# Designing a minibinder for ribosomal protein L23

## The site

The 50S ribosomal protein L23, here from an unclassified Borrelia, poses a mixed chemical problem. Greasy patches lie among lysines and arginines, and an extended strand offers backbone groups for hydrogen bonding. A partner must cover the nonpolar surface while accommodating the charges around it.

Target sequence: MKAYDIMISPVLTEKTNVQREGINVYAFRVKKQANKKDVSAAVKELFNVVPLSCNVLNVKSRNKVVVSKKGYPIGKGKTSSWKKAYIYLRKEDRIDIF

Starting binder, 71 residues: DDYYAIIEVDKDNDIYVEVRFVNGEPKTKEETLKALRIGVRVLRIIKEEGLVDEVIEAVRKGEPLSLPLPQ

A model of the two together, with the target as the first chain:
């Protein structure tokens, strides 16, 4: 499973902002099939850092809406279940998309 | 590159944005990073435009949602 198949989206909330700024922990939505090793490898390939550790947990299916680039609604439905990954980095390392 | 945004809200009212390109799944590191960066920009726009509550309500109810997305 390739890194670009694994990493789906960032998780950016007040809680994750505090964790990132305080203890250098990053959160991502990842493919359901990905395990800790897949996530660690994806982080290494995408962001050129080696995580201290990665934890994953399952997240329950929820409602979704779909919006086009132009800003209008184009769909709705439910997500499948997915995984949230927490990525712990050394203090000197950063993931700079945030 | 044309994209769409899939928006979800969890039980704690946290907003998640997944960016997908219309022409298919990303095949390179650069395409993946681009999608992730657009996702961060969408989340920041929702906050900066004061749309957080509107987004949460629309997503939970499964109602149509219009957003000012990055071009």
């Amino acid at each position: 499973m390739k890194a670009y198949d694994i990493m789906i989206s960032p998780v950016l909330t007040e809680k994750t902002n505090v964790q990132r700024e305080g203890i250098n922990v990053y959160a991502f939505r990842v493919k359901k099939q990905a395990n800790k090793k897949d996530v660690s490898a994806a982080v290494k390939e995408l962001f050129n850092v080696v995580p201290l550790s990665c934890n994953v947990l399952n997240v329950k299916s929820r409602n979704k809406v779909v919006v086009s680039k132009k800003g209008y609604p184009i769909g709705k439905g439910k997500t499948s279940s997915w995984k949230k990954a927490y990525i712990y980095l050394r203090k000197e390392d950063r993931i700079d998309i945030f | 590159d044309d994209y769409y945004a899939i928006i979800e809200v969890d039980k704690d009212n946290d907003i998640y944005v997944e960016v997908r390109f219309v022409n298919g799944e990303p095949k390179t590191k650069e395409e993946t990073l681009k999608a992730l960066r657009i996702g961060v920009r969408v989340l920041r726009i929702i906050k900066e435009e004061g749309l957080v509550d509107e987004v949460i309500e629309a997503v939970r109810k499964g109602e149509p949602l219009s957003l000012p997305l990055p071009q």

All structures here are predicted, and every binding outcome is computed from them rather than measured.

The binder's first strand initially pairs with the target strand carrying V65 and V67, and its second strand lies over target I8, V11 and T13. Its first helix covers target L46, F47 and I97, while its tail runs past target V67 and K69. Each step mutates the template, the best design so far, and is judged against it.

## The first helix and the chain ends

For the T32->M/L69->F/Q71->E variant, the predicted strength of binding persists. Helix residue 32 trades target Y4 and L46 for M7. In the tail, the phenylalanine leaves target V67 to lie along K69, K70 and G71, and the glutamate loses the glutamine's hydrogen bonds to target K69. Gains and losses may cancel, and the template stays.

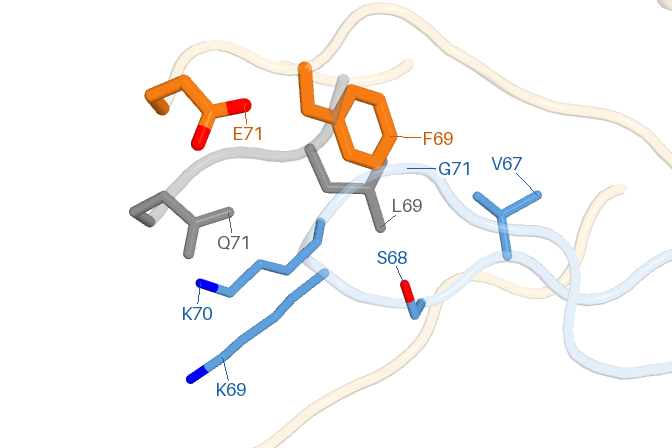
L69->F and Q71->E beside target V67 to G71, with old side chains gray, new ones orange and target residues blue. The close-ups each come from a single predicted structure, whose polar contacts are dashed; the text goes by what most predictions agree on, which may be fewer bonds.

With Y3->R/L33->Y/L36->D in place, the binder is predicted to match the template, which is kept. First-strand residue 3 loses its backbone pairing with target K69. On the helix, residue 33 leaves target L46 and F47, and residue 36 leaves S9 and I97. The pose shifts, and new contacts, including a salt bridge from binder E8 to target R62, may compensate.

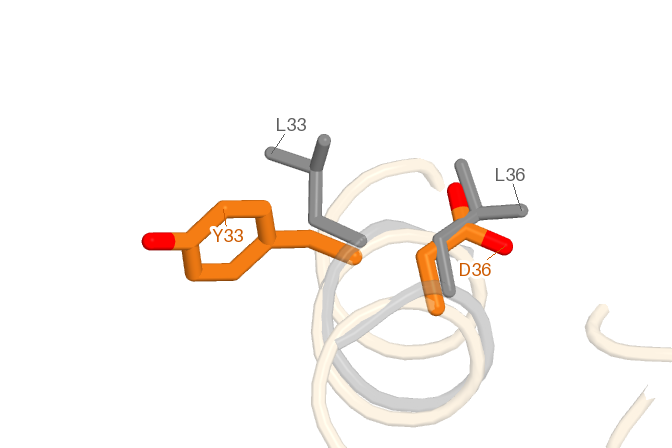
L33->Y and L36->D, with the old binder laid onto the new pose.

No effect on affinity is expected from E25->P. The loop glutamate sits near the like charge of target D5, whereas proline makes no lasting contact. The repulsion seems to cost little, and the mutation is not retained.

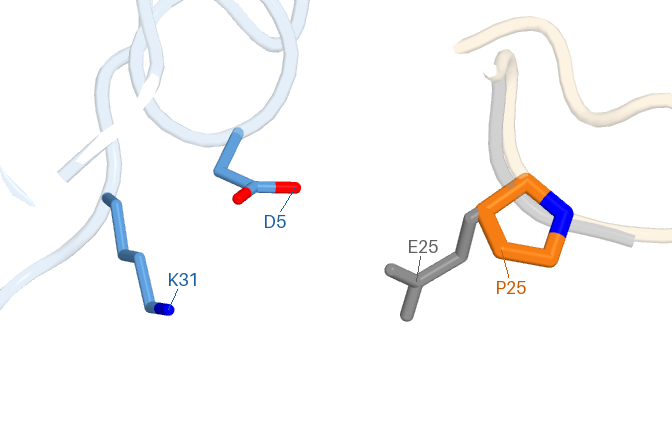
E25->P near target D5 and K31.

## The strands and the tail

One would expect the D10->E/E18->W variant to bind more weakly than the template. First-strand residue 10, which only grazed target R62, reaches K84 for a salt bridge. On the second strand, tryptophan rests against target I8, S9 and R29 but gives up the glutamate's bridge to R29. Neither mutation can be blamed alone, and both are dropped.

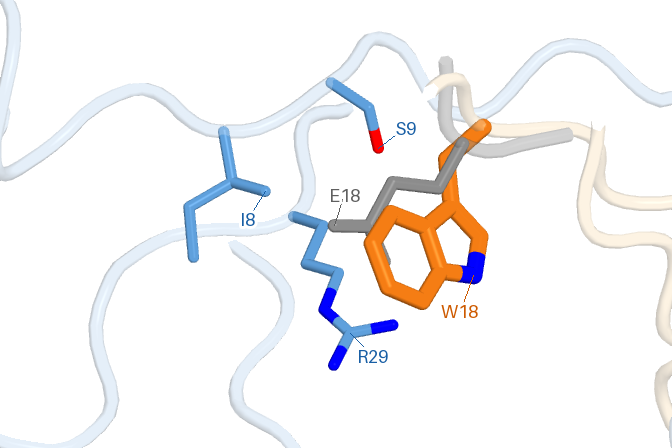
E18->W with target I8, S9 and R29.

Taken on its own, L65->Y appears to disfavor binding in the prediction. The tail leucine sits against target V65, whereas tyrosine merely brushes target V67, G71 and P73, and binder L67 loses its contact with target V67. The ring probably fits this space poorly, and leucine stays.

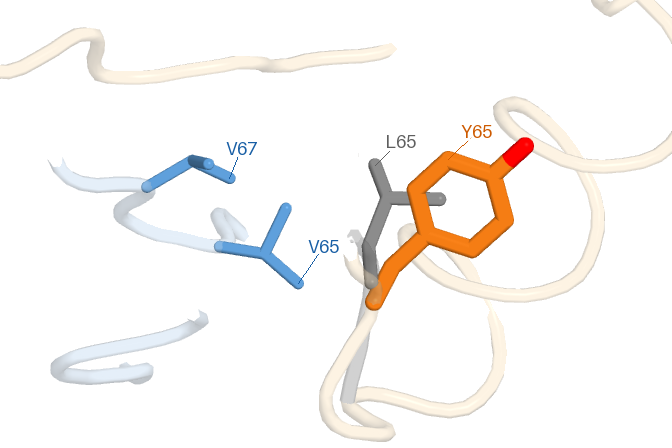
L65->Y beside target V65 and V67.

For the D1->Y/A5->V/L69->E variant, the predicted strength of binding shrinks. Residue 1 loses its backbone hydrogen bond to target K69, while strand residue 5 stays paired with target V67. The tail glutamate leaves target V67 and K69 for K70 without forming a salt bridge. Exchanging a nonpolar contact for an unpaired charge may contribute, and the set is discarded.

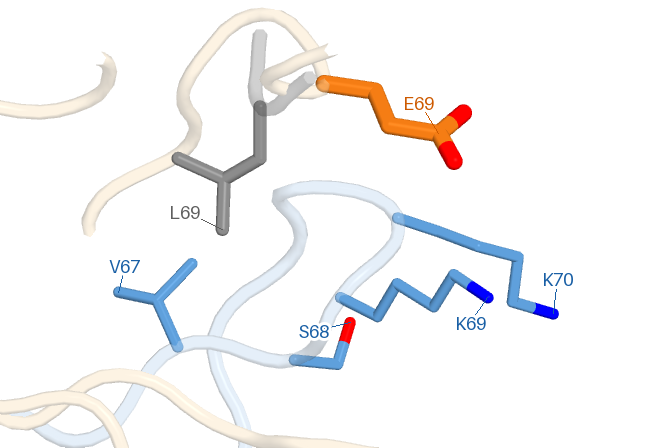
L69->E with target V67, S68, K69 and K70.

With V9->I/D10->E/Q71->F in place, the binder is predicted to underperform the template and is set aside. Strand residue 9 still only skims target R62 and N63. Binder E10 again bridges to target K84, also touching W82, while the terminal phenylalanine lies against target K69 without the glutamine's hydrogen bonds. Both variants carrying E10 fall behind, although neither isolates it.

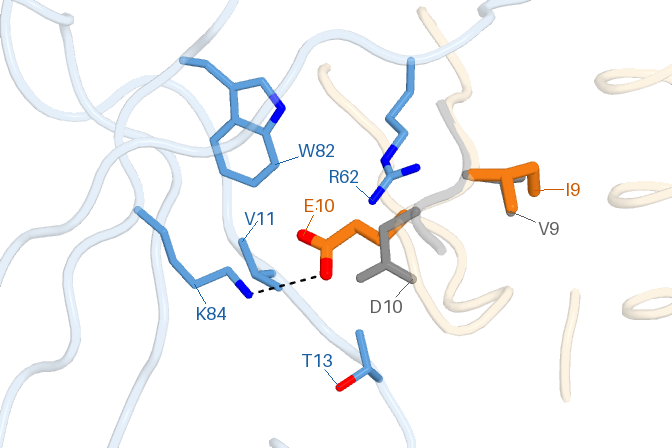
V9->I and D10->E near target R62, W82 and K84.

The expected effect of D10->R/R60->K on affinity is nil. Arginine reaches target V59 and hydrogen-bonds to the backbone of target K60. On the second helix, residue 60 keeps its bond to target N63, which uses the binder's backbone and so needs no particular side chain. The template is unchanged.

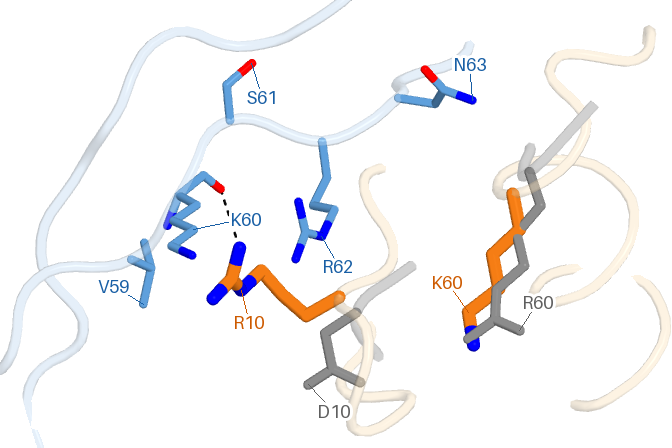
D10->R and R60->K along target V59 to N63.

One would expect the L65->E variant to bind more tightly, and it becomes the template. Glutamate gives up target V65 and only grazes G71 and P73, so local contacts do not explain the gain. Elsewhere, binder D14 meets target V11, and binder I15 both pairs with and leans on target L12. Better seating of the second strand may be responsible.

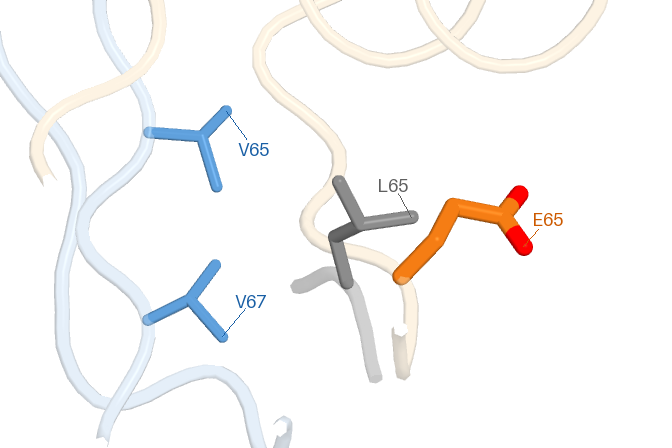
L65->E beside target V65 and V67.

Taken on its own, I15->T appears to disfavor binding strongly in the prediction. Threonine keeps both the backbone pairing and the side-chain contact with target L12, although the bridge from binder D10 to target K84 disappears. The contacts hardly account for so large a loss, but a smaller, polar side chain may shield the leucine poorly or weaken the binder's core. Isoleucine stays.

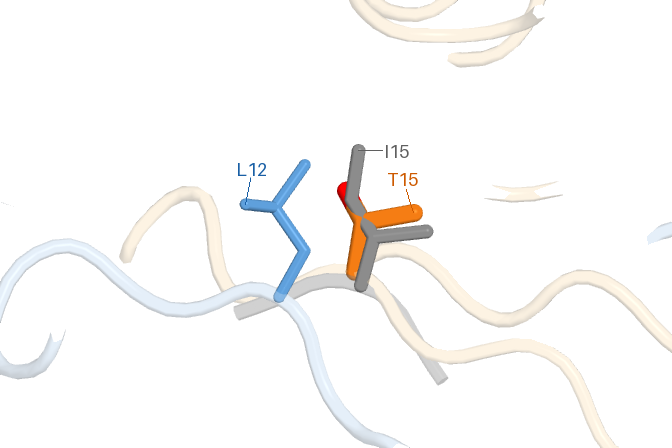
I15->T against target L12.

For the I6->Q/I7->Y/G62->Y variant, the predicted strength of binding persists. On the first strand, glutamine adds a hydrogen bond to target K64, and tyrosine keeps the pairing with target V65 while reaching V67. Loop residue 62, previously just skimming target K76, now contacts V65, G75 and K76. Binder T32 meanwhile loses target L46, and the added contacts do not displace the template.

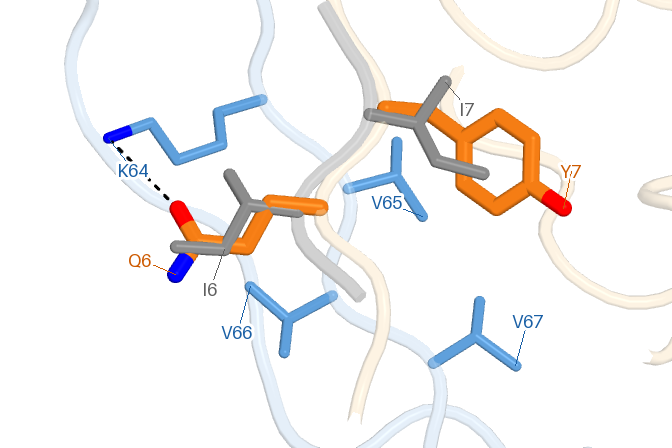
I6->Q and I7->Y along target K64 to V67.

With V17->A/E65->L in place, the binder is predicted to outperform the template and replaces it. The restored leucine returns to target V65, and binder L67 regains target V67. Second-strand residue 17 only brushes target S9 and P10, before and after. Because the design now differs from the start by V17->A alone, the net gain belongs to alanine, which perhaps lets the strand settle more comfortably.

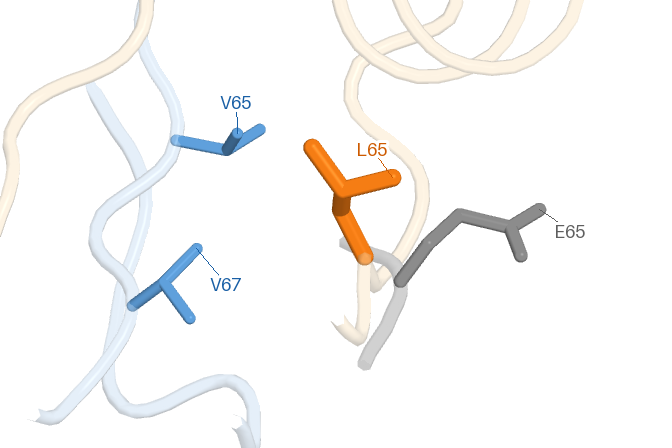
E65->L beside target V65 and V67.

## The helices and flanking loops

The predicted effect of D10->S/R37->P/S66->Q on affinity is severely detrimental. In the template, binder D10 bridges to target K84, R37 lies against target I97, and S66 skims target G71 to P73. The variant cannot be placed with confidence, so its contacts are unknown, and it is dropped. Proline within the first helix is a plausible but unproven cause.

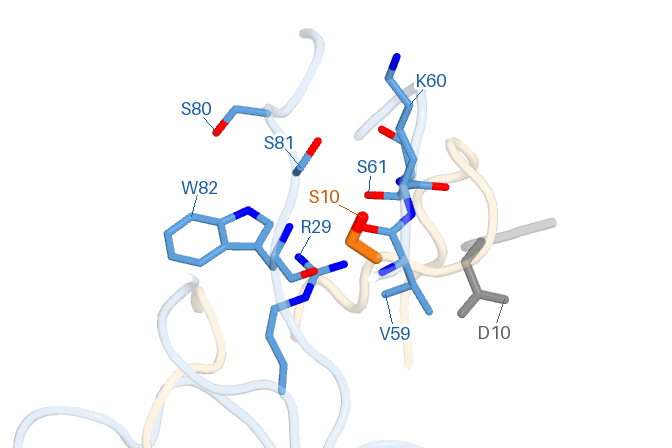
D10->S near target R29, V59 and W82, with the variant laid onto the earlier design's pose.

One would expect the D1->Q/V22->K/K61->N variant to bind more tightly, and it becomes the template. Residue 1 goes from grazing target K69 to forming a backbone hydrogen bond with it. Loop residue 22 remains out of steady contact, and second-helix residue 61 still only brushes target N63. These small changes leave the gain largely unexplained.

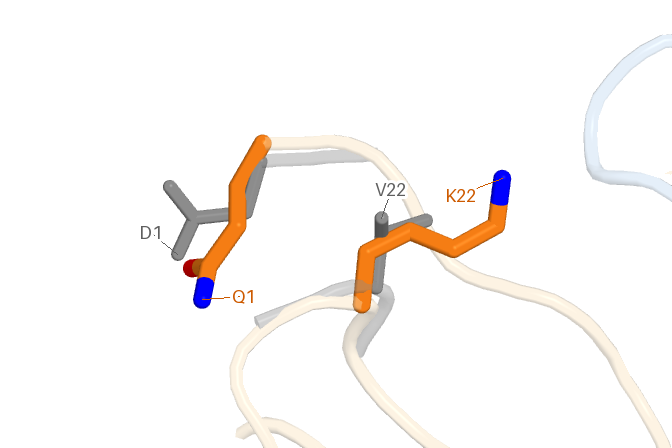
D1->Q and V22->K, with no target residue close enough to be drawn.

Taken together, E18->W/V40->L/G62->Y appear to disfavor binding in the prediction. Tryptophan adds target R29 and W82 to its contacts with I8 and S9, and helix residue 40 keeps target P10, I97 and F98. Tyrosine exchanges the glycine's backbone bond to target K76 for contacts with N63, K76 and G77. All three side chains grow, so crowding is possible, and none is retained.

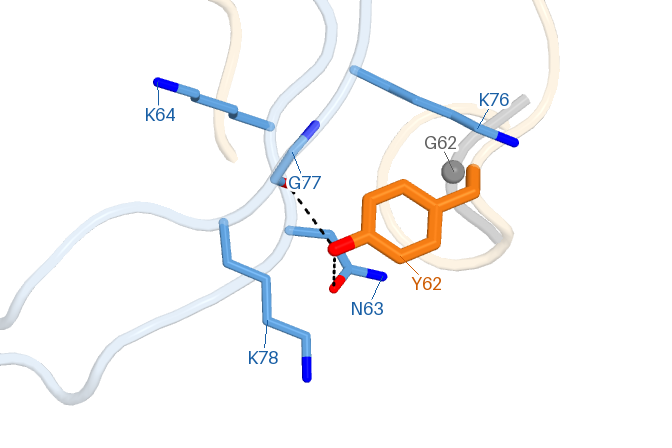
G62->Y among target N63, K64, K76, G77 and K78.

## The paired strands and the tail beside them

For the Y3->M/E8->Y/A17->P variant, the predicted strength of binding shrinks. Methionine loses the backbone pairing with target K69, and tyrosine at position 8 gains target W82 but forfeits the salt bridge to R29. Proline meets target P10, yet lacks the amide hydrogen a strand normally uses. Any of these could contribute, and the template stands.

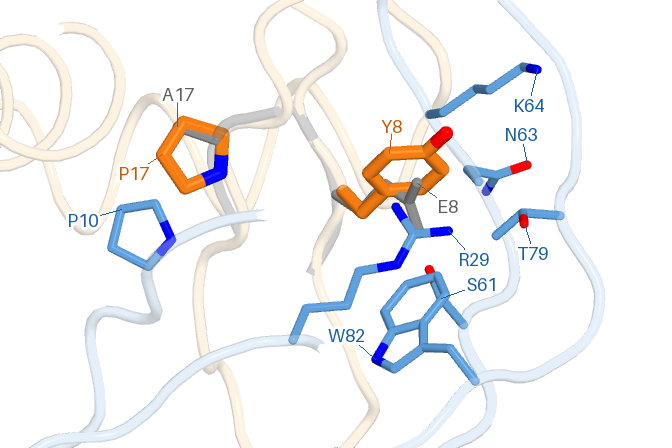
E8->Y and A17->P with target P10, R29, K64, T79 and W82.

With L67->E in place, the binder is predicted to underperform the template and is not kept. The tail leucine covers target V67 and pairs with the backbone of target G71, whereas glutamate holds no steady contact. Binder L65 and L69 also lose their packing on target V65 and V67, suggesting that this leucine positions its neighbours.

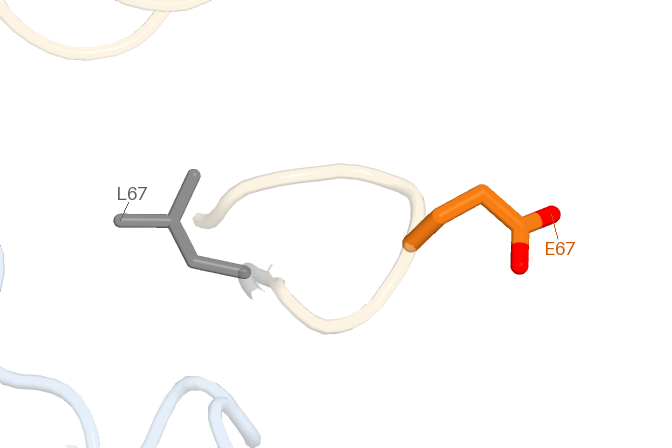
L67->E, with the old binder laid onto the new pose.

## What the target asks of a binder

The best design carries D1->Q/V17->A/V22->K/K61->N. It is predicted to bind far better than the start, with a confidently modelled interface.

Final sequence: QDYYAIIEVDKDNDIYAEVRFKNGEPKTKEETLKALRIGVRVLRIIKEEGLVDEVIEAVRNGEPLSLPLPQ

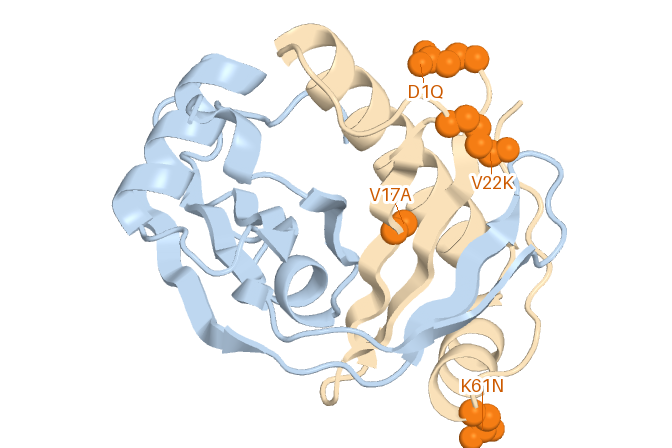
The final complex, with the target pale blue, the binder pale orange and side chains that differ from the start as orange spheres.

The predictions favor a binder built on backbone pairing: its residues 3, 5 and 7 with target K69, V67 and V65, and its residue 15 with target L12. The clearest side-chain preferences are nonpolar, with isoleucine at binder position 15, leucine at 67 and a small alanine at 17. Position 65 accepts leucine or glutamate but fares worse with tyrosine.

In the final model, binder E8 pairs its charge with target R29, and binder D10, D12 and D14 with target K84. Binder L33, V40 and L43 cover the nonpolar surface around target L46, F98 and L12. Most of these contacts are never tested singly.

The predictions argue against threonine at binder position 15 and glutamate at 67. More tentatively, since they appear only in combinations, they discourage glutamate at 10, tryptophan at 18 and proline within the first helix or second strand. Larger side chains that add contacts bring no reliable gain in predicted affinity.